# A minibinder meets a LytTr domain

A proline sits in a loop of our target, its rigid ring flanked by a valine and a leucine. The target is a LytTr DNA-binding domain protein from Paenibacillaceae, and its partner here was a helical minibinder of 64 residues.

The target sequence: MKENYEIFGVKVVGEKEYGEHEFFSIEDIYFIDIWSPKKNYHVPRIHTKDGTYTVPLTLEAFKKGFSCFSHFVQLDNGNLVNIKQIERVVETAYATTVHFKNCKESANVSRNKKHIITHILDRDRRPK

The starting binder: QSGIFYFSLSPLSLKSLQRALRITKKQAKRLSKIIKDENLREFYQDIVDNYVEIVKLKEEELAQ

Co-folded model of the target and the binder:
């Protein structure tokens, strides 16, 4: 399925600072997580090639709406990850994270989801 | 209750989108096209409905 769909969101420029409404492409999304800028207020944070956005939805609404895309996968309770965009996996004794090109933010991978990313990275990167 | 809410949120015209969201005419036109997409129609409509509610609540706050 093509990823040429757009979302109308609000740019996040600081912790409580929002920019303009902008269209961004679903195919440019790295991952979505949950951000709580204040108590009992959970806002989706959509990390993309062009920066971070939010929309007035829940992560569950994204999971439901994006169910038509096979490459958006929940890797942890608090995220939805575009596995086509994963550049690198970092594994320590206590945590596994996936990382994206030119992006400071990373997405967590729960223990029971590791098999999803291992298959991707074994195919693409490993000489030794 | 849901009937009243549904009636208030019936499909928005281009001009209604522009006013409700405080966005430009070009943005409203582009948005009106993407919310008609069959695959993501419900997803897009939820976004628009929630934006409209946020603007409504903000306007009510400022009127006090």
């Amino acid at each position: 399925m093509k990823e040429n769909y757009e979302i109308f969101g609000v740019k996040v420029v600081g912790e409580k600072e929002y920019g303009e409404h902008e269209f961004f492409s679903i195919e440019d999304i790295y991952f979505i997580d949950i951000w709580s800028p204040k108590k009992n207020y959970h806002v989706p944070r959509i990390h993309t090639k062009d920066g971070t956005y939010t929309v007035p939805l829940t992560l569950e609404a994204f999971k439901k709406g994006f169910s038509c895309f096979s490459h958006f996968v929940q890797l942890d309770n608090g995220n939805l990850v575009n596995i086509k965009q994963i550049e690198r996996v970092v594994e320590t004794a206590y945590a596994t994270t996936v990382h994206f090109k030119n992006c400071k933010e990373s997405a967590n991978v729960s223990r029971n989801k590791k098999h999803i990313i291992t298959h991707i990275l074994d195919r693409d990167r490993r000489p030794k | 209750q849901s009937g009243i809410f549904y009636f208030s949120l019936s499909p928005l015209s281009l001009k209604s989108l522009q006013r409700a969201l405080r966005i430009t005419k070009k943005q409203a036109k582009r948005l009106s096209k993407i919310i008609k997409d069959e695959n993501l129609r419900e997803f897009y409509q939820d976004i628009v409905d929630n934006y409209v509610e946020i603007v409504k609540l903000k306007e009510e706050e400022l009127a006090q």

Every structure and change in binding I describe was predicted, and none was measured.

## Trial 1: L40F, F43H, Y51F

We began in the binder's third helix, with Leu40, Phe43 and Tyr51. The starting design had no reliable placement on the target, so their contacts were unknown. When the binder carried L40F, F43H and Y51F, its predicted affinity fell. Its placement stayed uncertain, and no single mutation could be blamed.

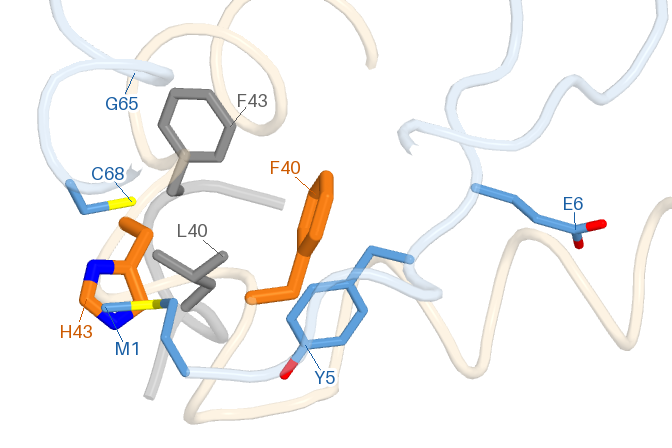
F43H and L40F near target Tyr5, Glu6 and Cys68, with the old binder overlaid on the new pose, old side chains gray, new ones orange and target residues blue. In every panel, a dashed line is a polar contact in that particular model; the description keeps to bonds found in a majority of the models.

## Trial 2: D37M, E42D, Y51V

Next, the binder's loop residue Asp37 lost its charge, while Glu42 and Tyr51 shrank. None had known partners. Following D37M, E42D and Y51V, the binder was predicted to bind less tightly. No dependable structure emerged to say why.

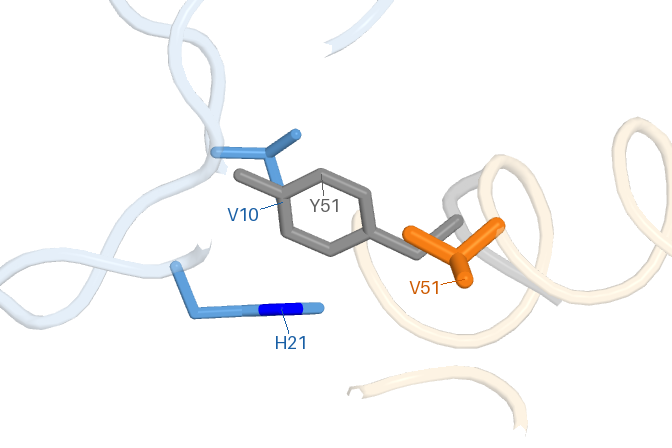
Y51V near target Val10 and His21, with the old binder overlaid on the new pose.

## Trial 3: F43W

Binder Phe43, its contacts unresolved, became tryptophan. Carrying F43W, the binder was expected to attach less firmly. The larger ring may have been harder to accommodate, though the pose was too uncertain to tell.

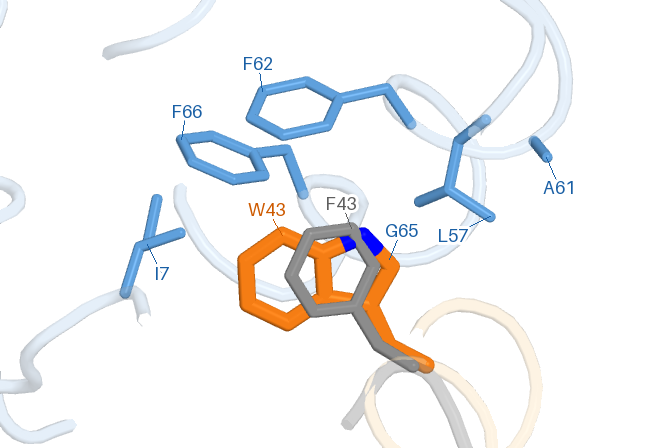
F43W among target Ile7, Leu57, Phe62 and Phe66.

## Trial 4: D37N, E42A, Y51R

These mutations removed two negative charges and added a positive one, at binder positions without established contacts. In the calculations, D37N, E42A and Y51R appeared to compromise binding. Without a trustworthy pose, I could not pin that on charge.

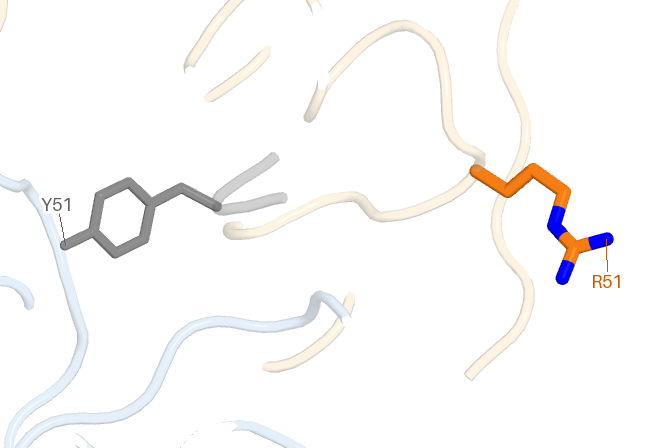
Y51R, with the old binder overlaid on the new pose.

## Trial 5: Y51W

Here binder Tyr51 changed alone, its partners still unknown. Our model estimated that Y51W diminished binding. The tryptophan could not be placed either, but its extra bulk or the missing hydroxyl were plausible causes.

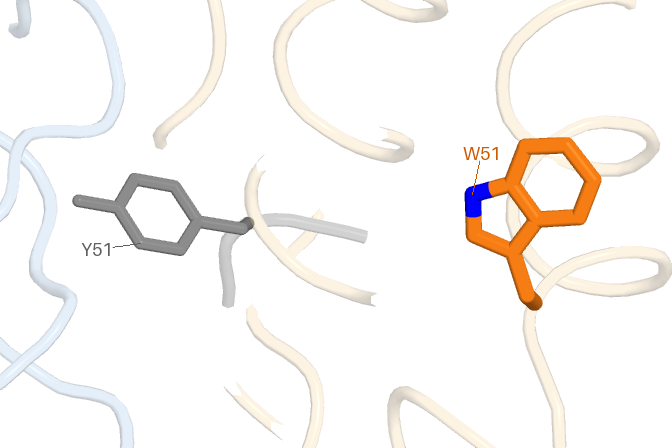
Y51W, with the old binder overlaid on the new pose.

## Trial 6: S16E, D49E, V52E

Glutamate replaced Ser16 in the binder's second helix and Asp49 and Val52 in its third, all without assigned contacts. This variant's modelled engagement with the target likely faded. It was more acidic, but offered no clear interface to explain the loss.

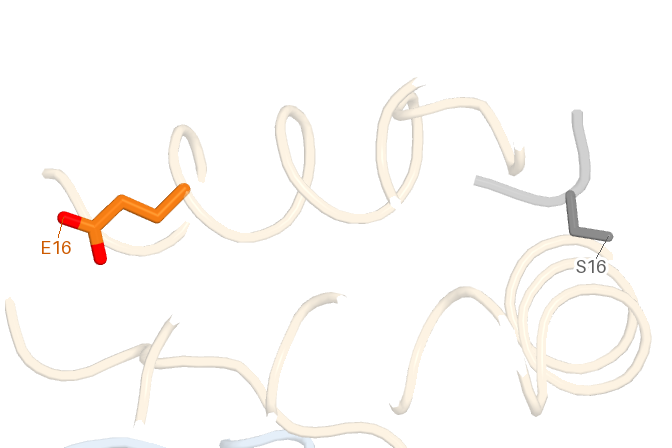
S16E, with the old binder overlaid on the new pose.

## Trial 7: F43H

Binder Phe43, still without known neighbors on the target, became histidine. With F43H alone, predicted affinity fell, and the pose remained unsettled. Since tryptophan had also done worse, the position seemed to prefer a nonpolar ring of phenylalanine's size.

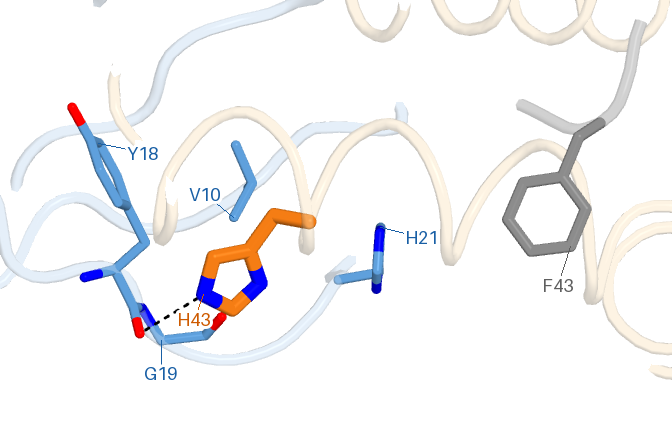
F43H near target Val10, Tyr18 and His21, with the old binder overlaid on the new pose.

## Trial 8: L21K, D37E, L40A

The binder gave up two leucines and lengthened Asp37, with the contacts of all three undetermined. Following L21K, D37E and L40A, it was expected to bind less tightly. Lost hydrophobic packing was one possibility, though no reliable pose supported it. The starting sequence remained the best design so far.

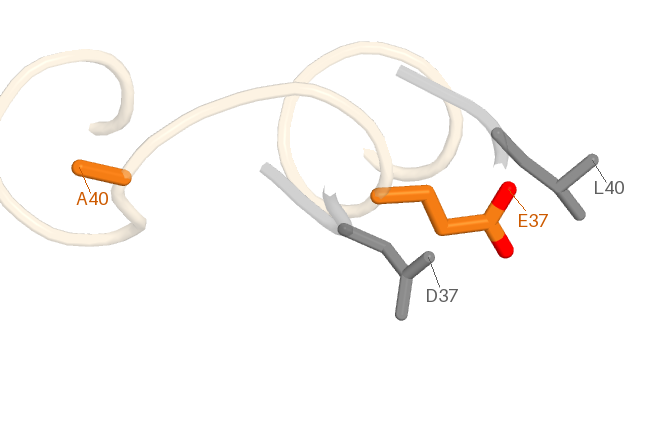
L40A and D37E, with the old binder overlaid on the new pose.

## Trial 9: L31V

In the binder's second helix, Leu31, which had no known partner, became the smaller valine. Carrying L31V, the binder was predicted to attach far more firmly, and it became the best design so far.

We now had a readable interface, yet Val31 made no consistent contact with the target, so its contacts did not explain the gain. Perhaps it altered how the helices settled together.

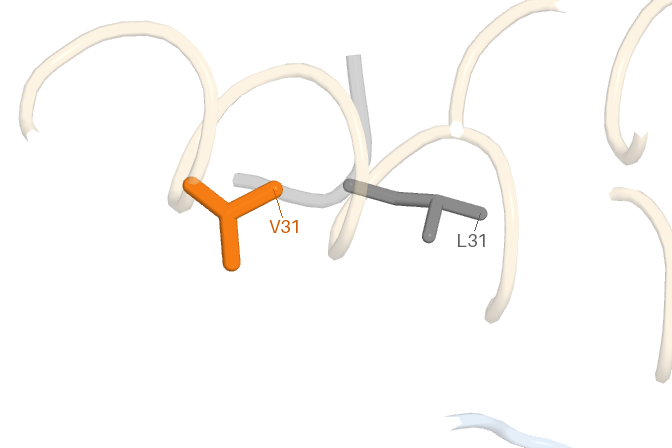
L31V, with the old binder overlaid on the new pose.

## Trial 10: F43H, Y44D, I47N

With L31V carried forward, three residues in the third helix became more polar. Binder Phe43 had nestled among target Ile7, Leu57, Ala61, Phe62, Gly65 and Phe66. Binder Tyr44 had touched target Glu6 and Ile7 and hydrogen-bonded to the Glu6 backbone, while binder Ile47 had rested on target Pro56 and Leu57.

Our model estimated that F43H, Y44D and I47N greatly diminished binding, and the defined pose disappeared. Polar groups are costly to bury against a largely hydrophobic surface, which probably mattered, although each mutation's share was unknown.

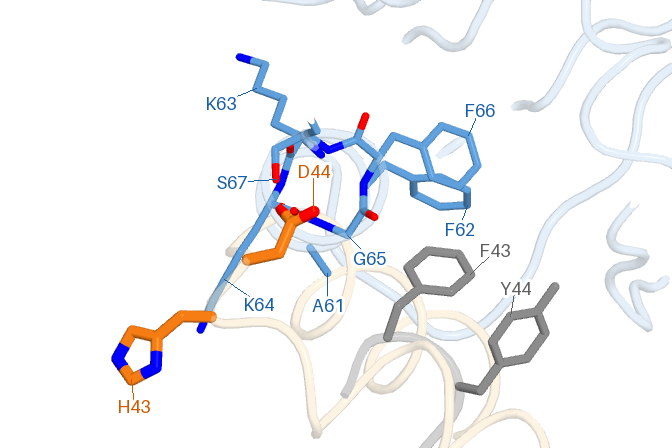
F43H and Y44D near target Ala61 through Ser67, with the variant overlaid on the earlier design's pose.

## Trial 11: I54V

Binder Ile54, which leaned against target Pro56, was shortened by one carbon. The I54V variant's predicted engagement remained about steady, and the mutation was not kept. Val54 had no lasting target contact, and binder Tyr44 slipped away from target Ile7, suggesting that neither contact contributed much.

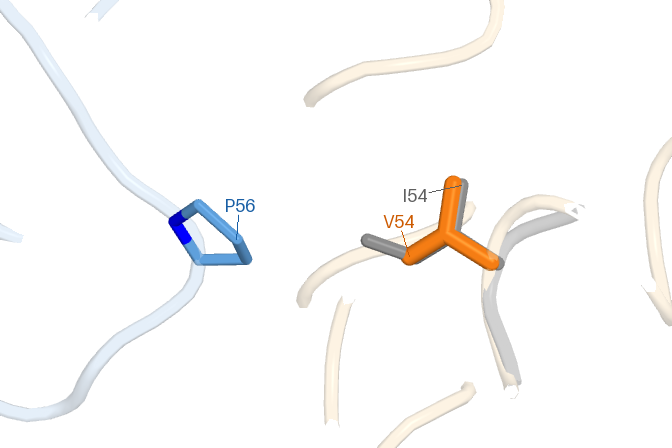
I54V beside target Pro56.

## Trial 12: L9K, L40I, Y44H

Leu9, in the binder's first helix, had touched target Pro56, and binder Leu40 had sat against target Tyr5, Cys68 and Phe69. Binder Tyr44 had its backbone hydrogen bond to target Glu6 and its packing on Glu6 and Ile7.

When the binder carried L9K, L40I and Y44H, its predicted affinity fell sharply, and it could no longer be placed reliably. A charge beside the proline, altered branching at position 40 or a shorter reach at 44 could each have contributed.

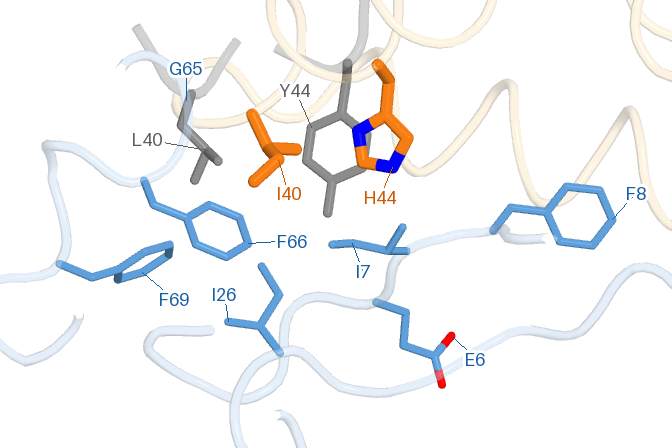
L40I and Y44H near target Glu6, Ile7, Phe66 and Phe69.

## Trial 13: I34K

Binder Ile34, in the second helix, had lain against target Tyr5. In the calculations, I34K appeared roughly neutral, and it was not retained. The lysine only grazed target Glu3. Elsewhere, binder Thr24 reached target Phe8, binder Ile47 moved from target Pro56 to Val55, and binder Tyr44 lost target Ile7. Position 34 was perhaps exposed enough to tolerate a charge.

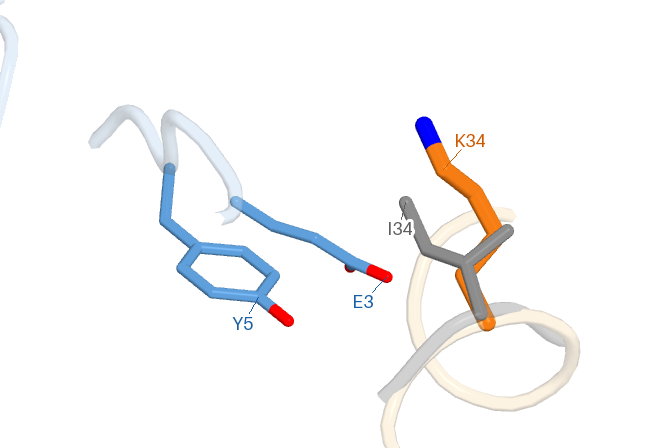
I34K near target Glu3 and Tyr5.

## Trial 14: F7E, V31L, V52T

Each helix received a mutation, one of them undoing L31V. Binder Phe7 had packed against target Tyr41, whereas binder Val31 and Val52 had no persistent target contacts. Following F7E, V31L and V52T, the binder was predicted to bind more tightly, and all three were carried forward in the new best design so far.

Binder Glu7 still met target Tyr41, the restored Leu31 touched target Tyr5, and Thr52 found no regular partner. Binder Thr24, Tyr44 and Ile47 shifted just as in the neutral previous trial, so those shifts hardly explained the gain. No mutation could take sole credit, but valine at 31 was evidently dispensable in this setting.

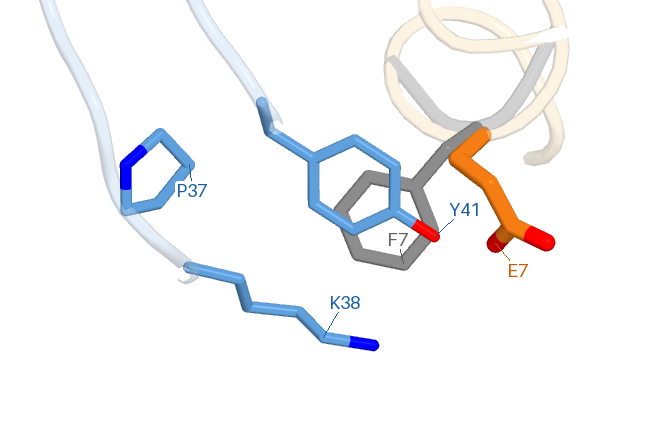
F7E near target Pro37, Lys38 and Tyr41.

## Trial 15: S8T, R19M, L40F

Binder Ser8 had made a backbone hydrogen bond to target Tyr18, and binder Arg19 had just brushed target Phe8 and His21. Binder Leu40 lay against target Tyr5, Cys68 and Phe69. Carrying S8T, R19M and L40F, the binder was expected to attach about as firmly as the best design so far, which stayed in place.

Thr8 kept the hydrogen bond and added target Tyr41 and Val43, Met19 settled onto target Phe8 and His21, and Phe40 also reached target Ile26 and Phe66. However, binder Asn39 lost its hydrogen bond to target Ser67, and binder Phe43 and Tyr44 lost packing against target Ala61 and Glu6, respectively. Gains and losses may have cancelled.

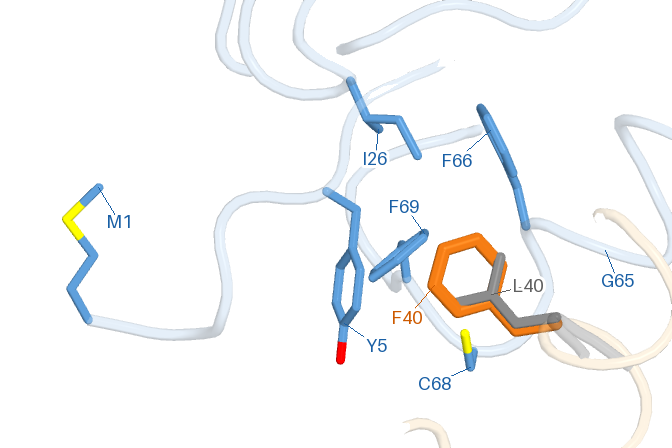
L40F among target Tyr5, Ile26, Phe66, Cys68 and Phe69.

## Trial 16: A20L

Ala20, in the binder's second helix, had touched target Phe8 and His21. By the calculations, A20L appeared about neutral, and it was dropped. The leucine added target Val10, and binder Tyr44 regained target Ile7. But binder Leu9, Thr24 and Phe43 lost target Pro56, Phe8 and Ala61, respectively. The extra bulk seemingly just redistributed the packing.

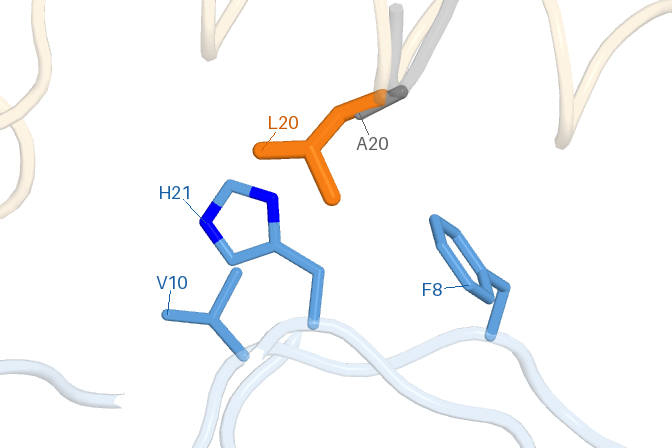
A20L beside target Phe8, Val10 and His21.

## What this target wants from a binder

The overall best design came from trial 14, with far stronger predicted binding than the start. Because position 31 had returned to leucine, it differed only by F7E and V52T, whose contacts did not explain so large a gain.

The final binder: QSGIFYESLSPLSLKSLQRALRITKKQAKRLSKIIKDENLREFYQDIVDNYTEIVKLKEEELAQ

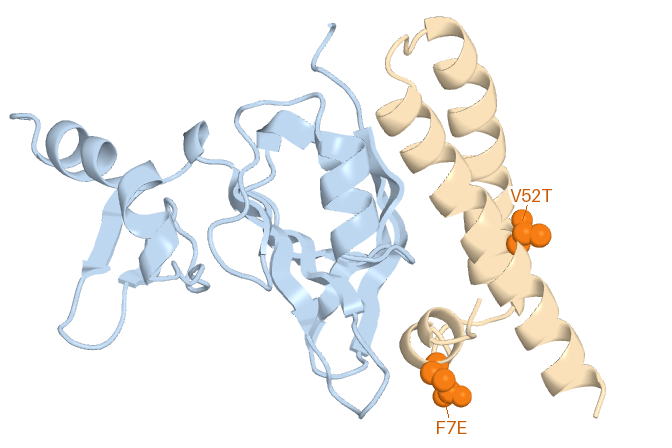
The final complex, with the target pale blue, the binder pale orange and the F7E and V52T side chains as orange spheres.

So what did the predictions favor? At the center, they favored phenylalanine at binder position 43, in the hydrophobic patch around target Ile7, Leu57, Phe62 and Phe66. Beside it, binder Leu40 covered target Tyr5, Cys68 and Phe69, and binder Tyr44 reached the target's Glu6 backbone. A sizable hydrophobe at 40, tyrosine at 44 and isoleucine at 47 looked suitable, although these were only mutated in combinations.

Around target Pro56, the favored design placed its own Phe5, Leu9, Asn50, Tyr51 and Ile54. Asn50 hydrogen-bonded to the proline's backbone and Tyr51 to target His21, which may be why every variant replacing that tyrosine fared worse. Binder Ala20, Ile23 and Thr24 covered target Phe8. Among the polar contacts, binder Gln27 bonded to the target's Glu6 backbone, binder Asn39 bonded to target Ser67, and binder Glu42 formed a salt bridge with target Lys64.

The predictions favored keeping Glu7 and Thr52 together in the binder, and avoiding histidine or tryptophan at 43, tryptophan at 51, and clusters of polar replacements on the hydrophobic face. Larger side chains around positions 20 and 40 were tolerated, but their added contacts brought no predicted gain in binding.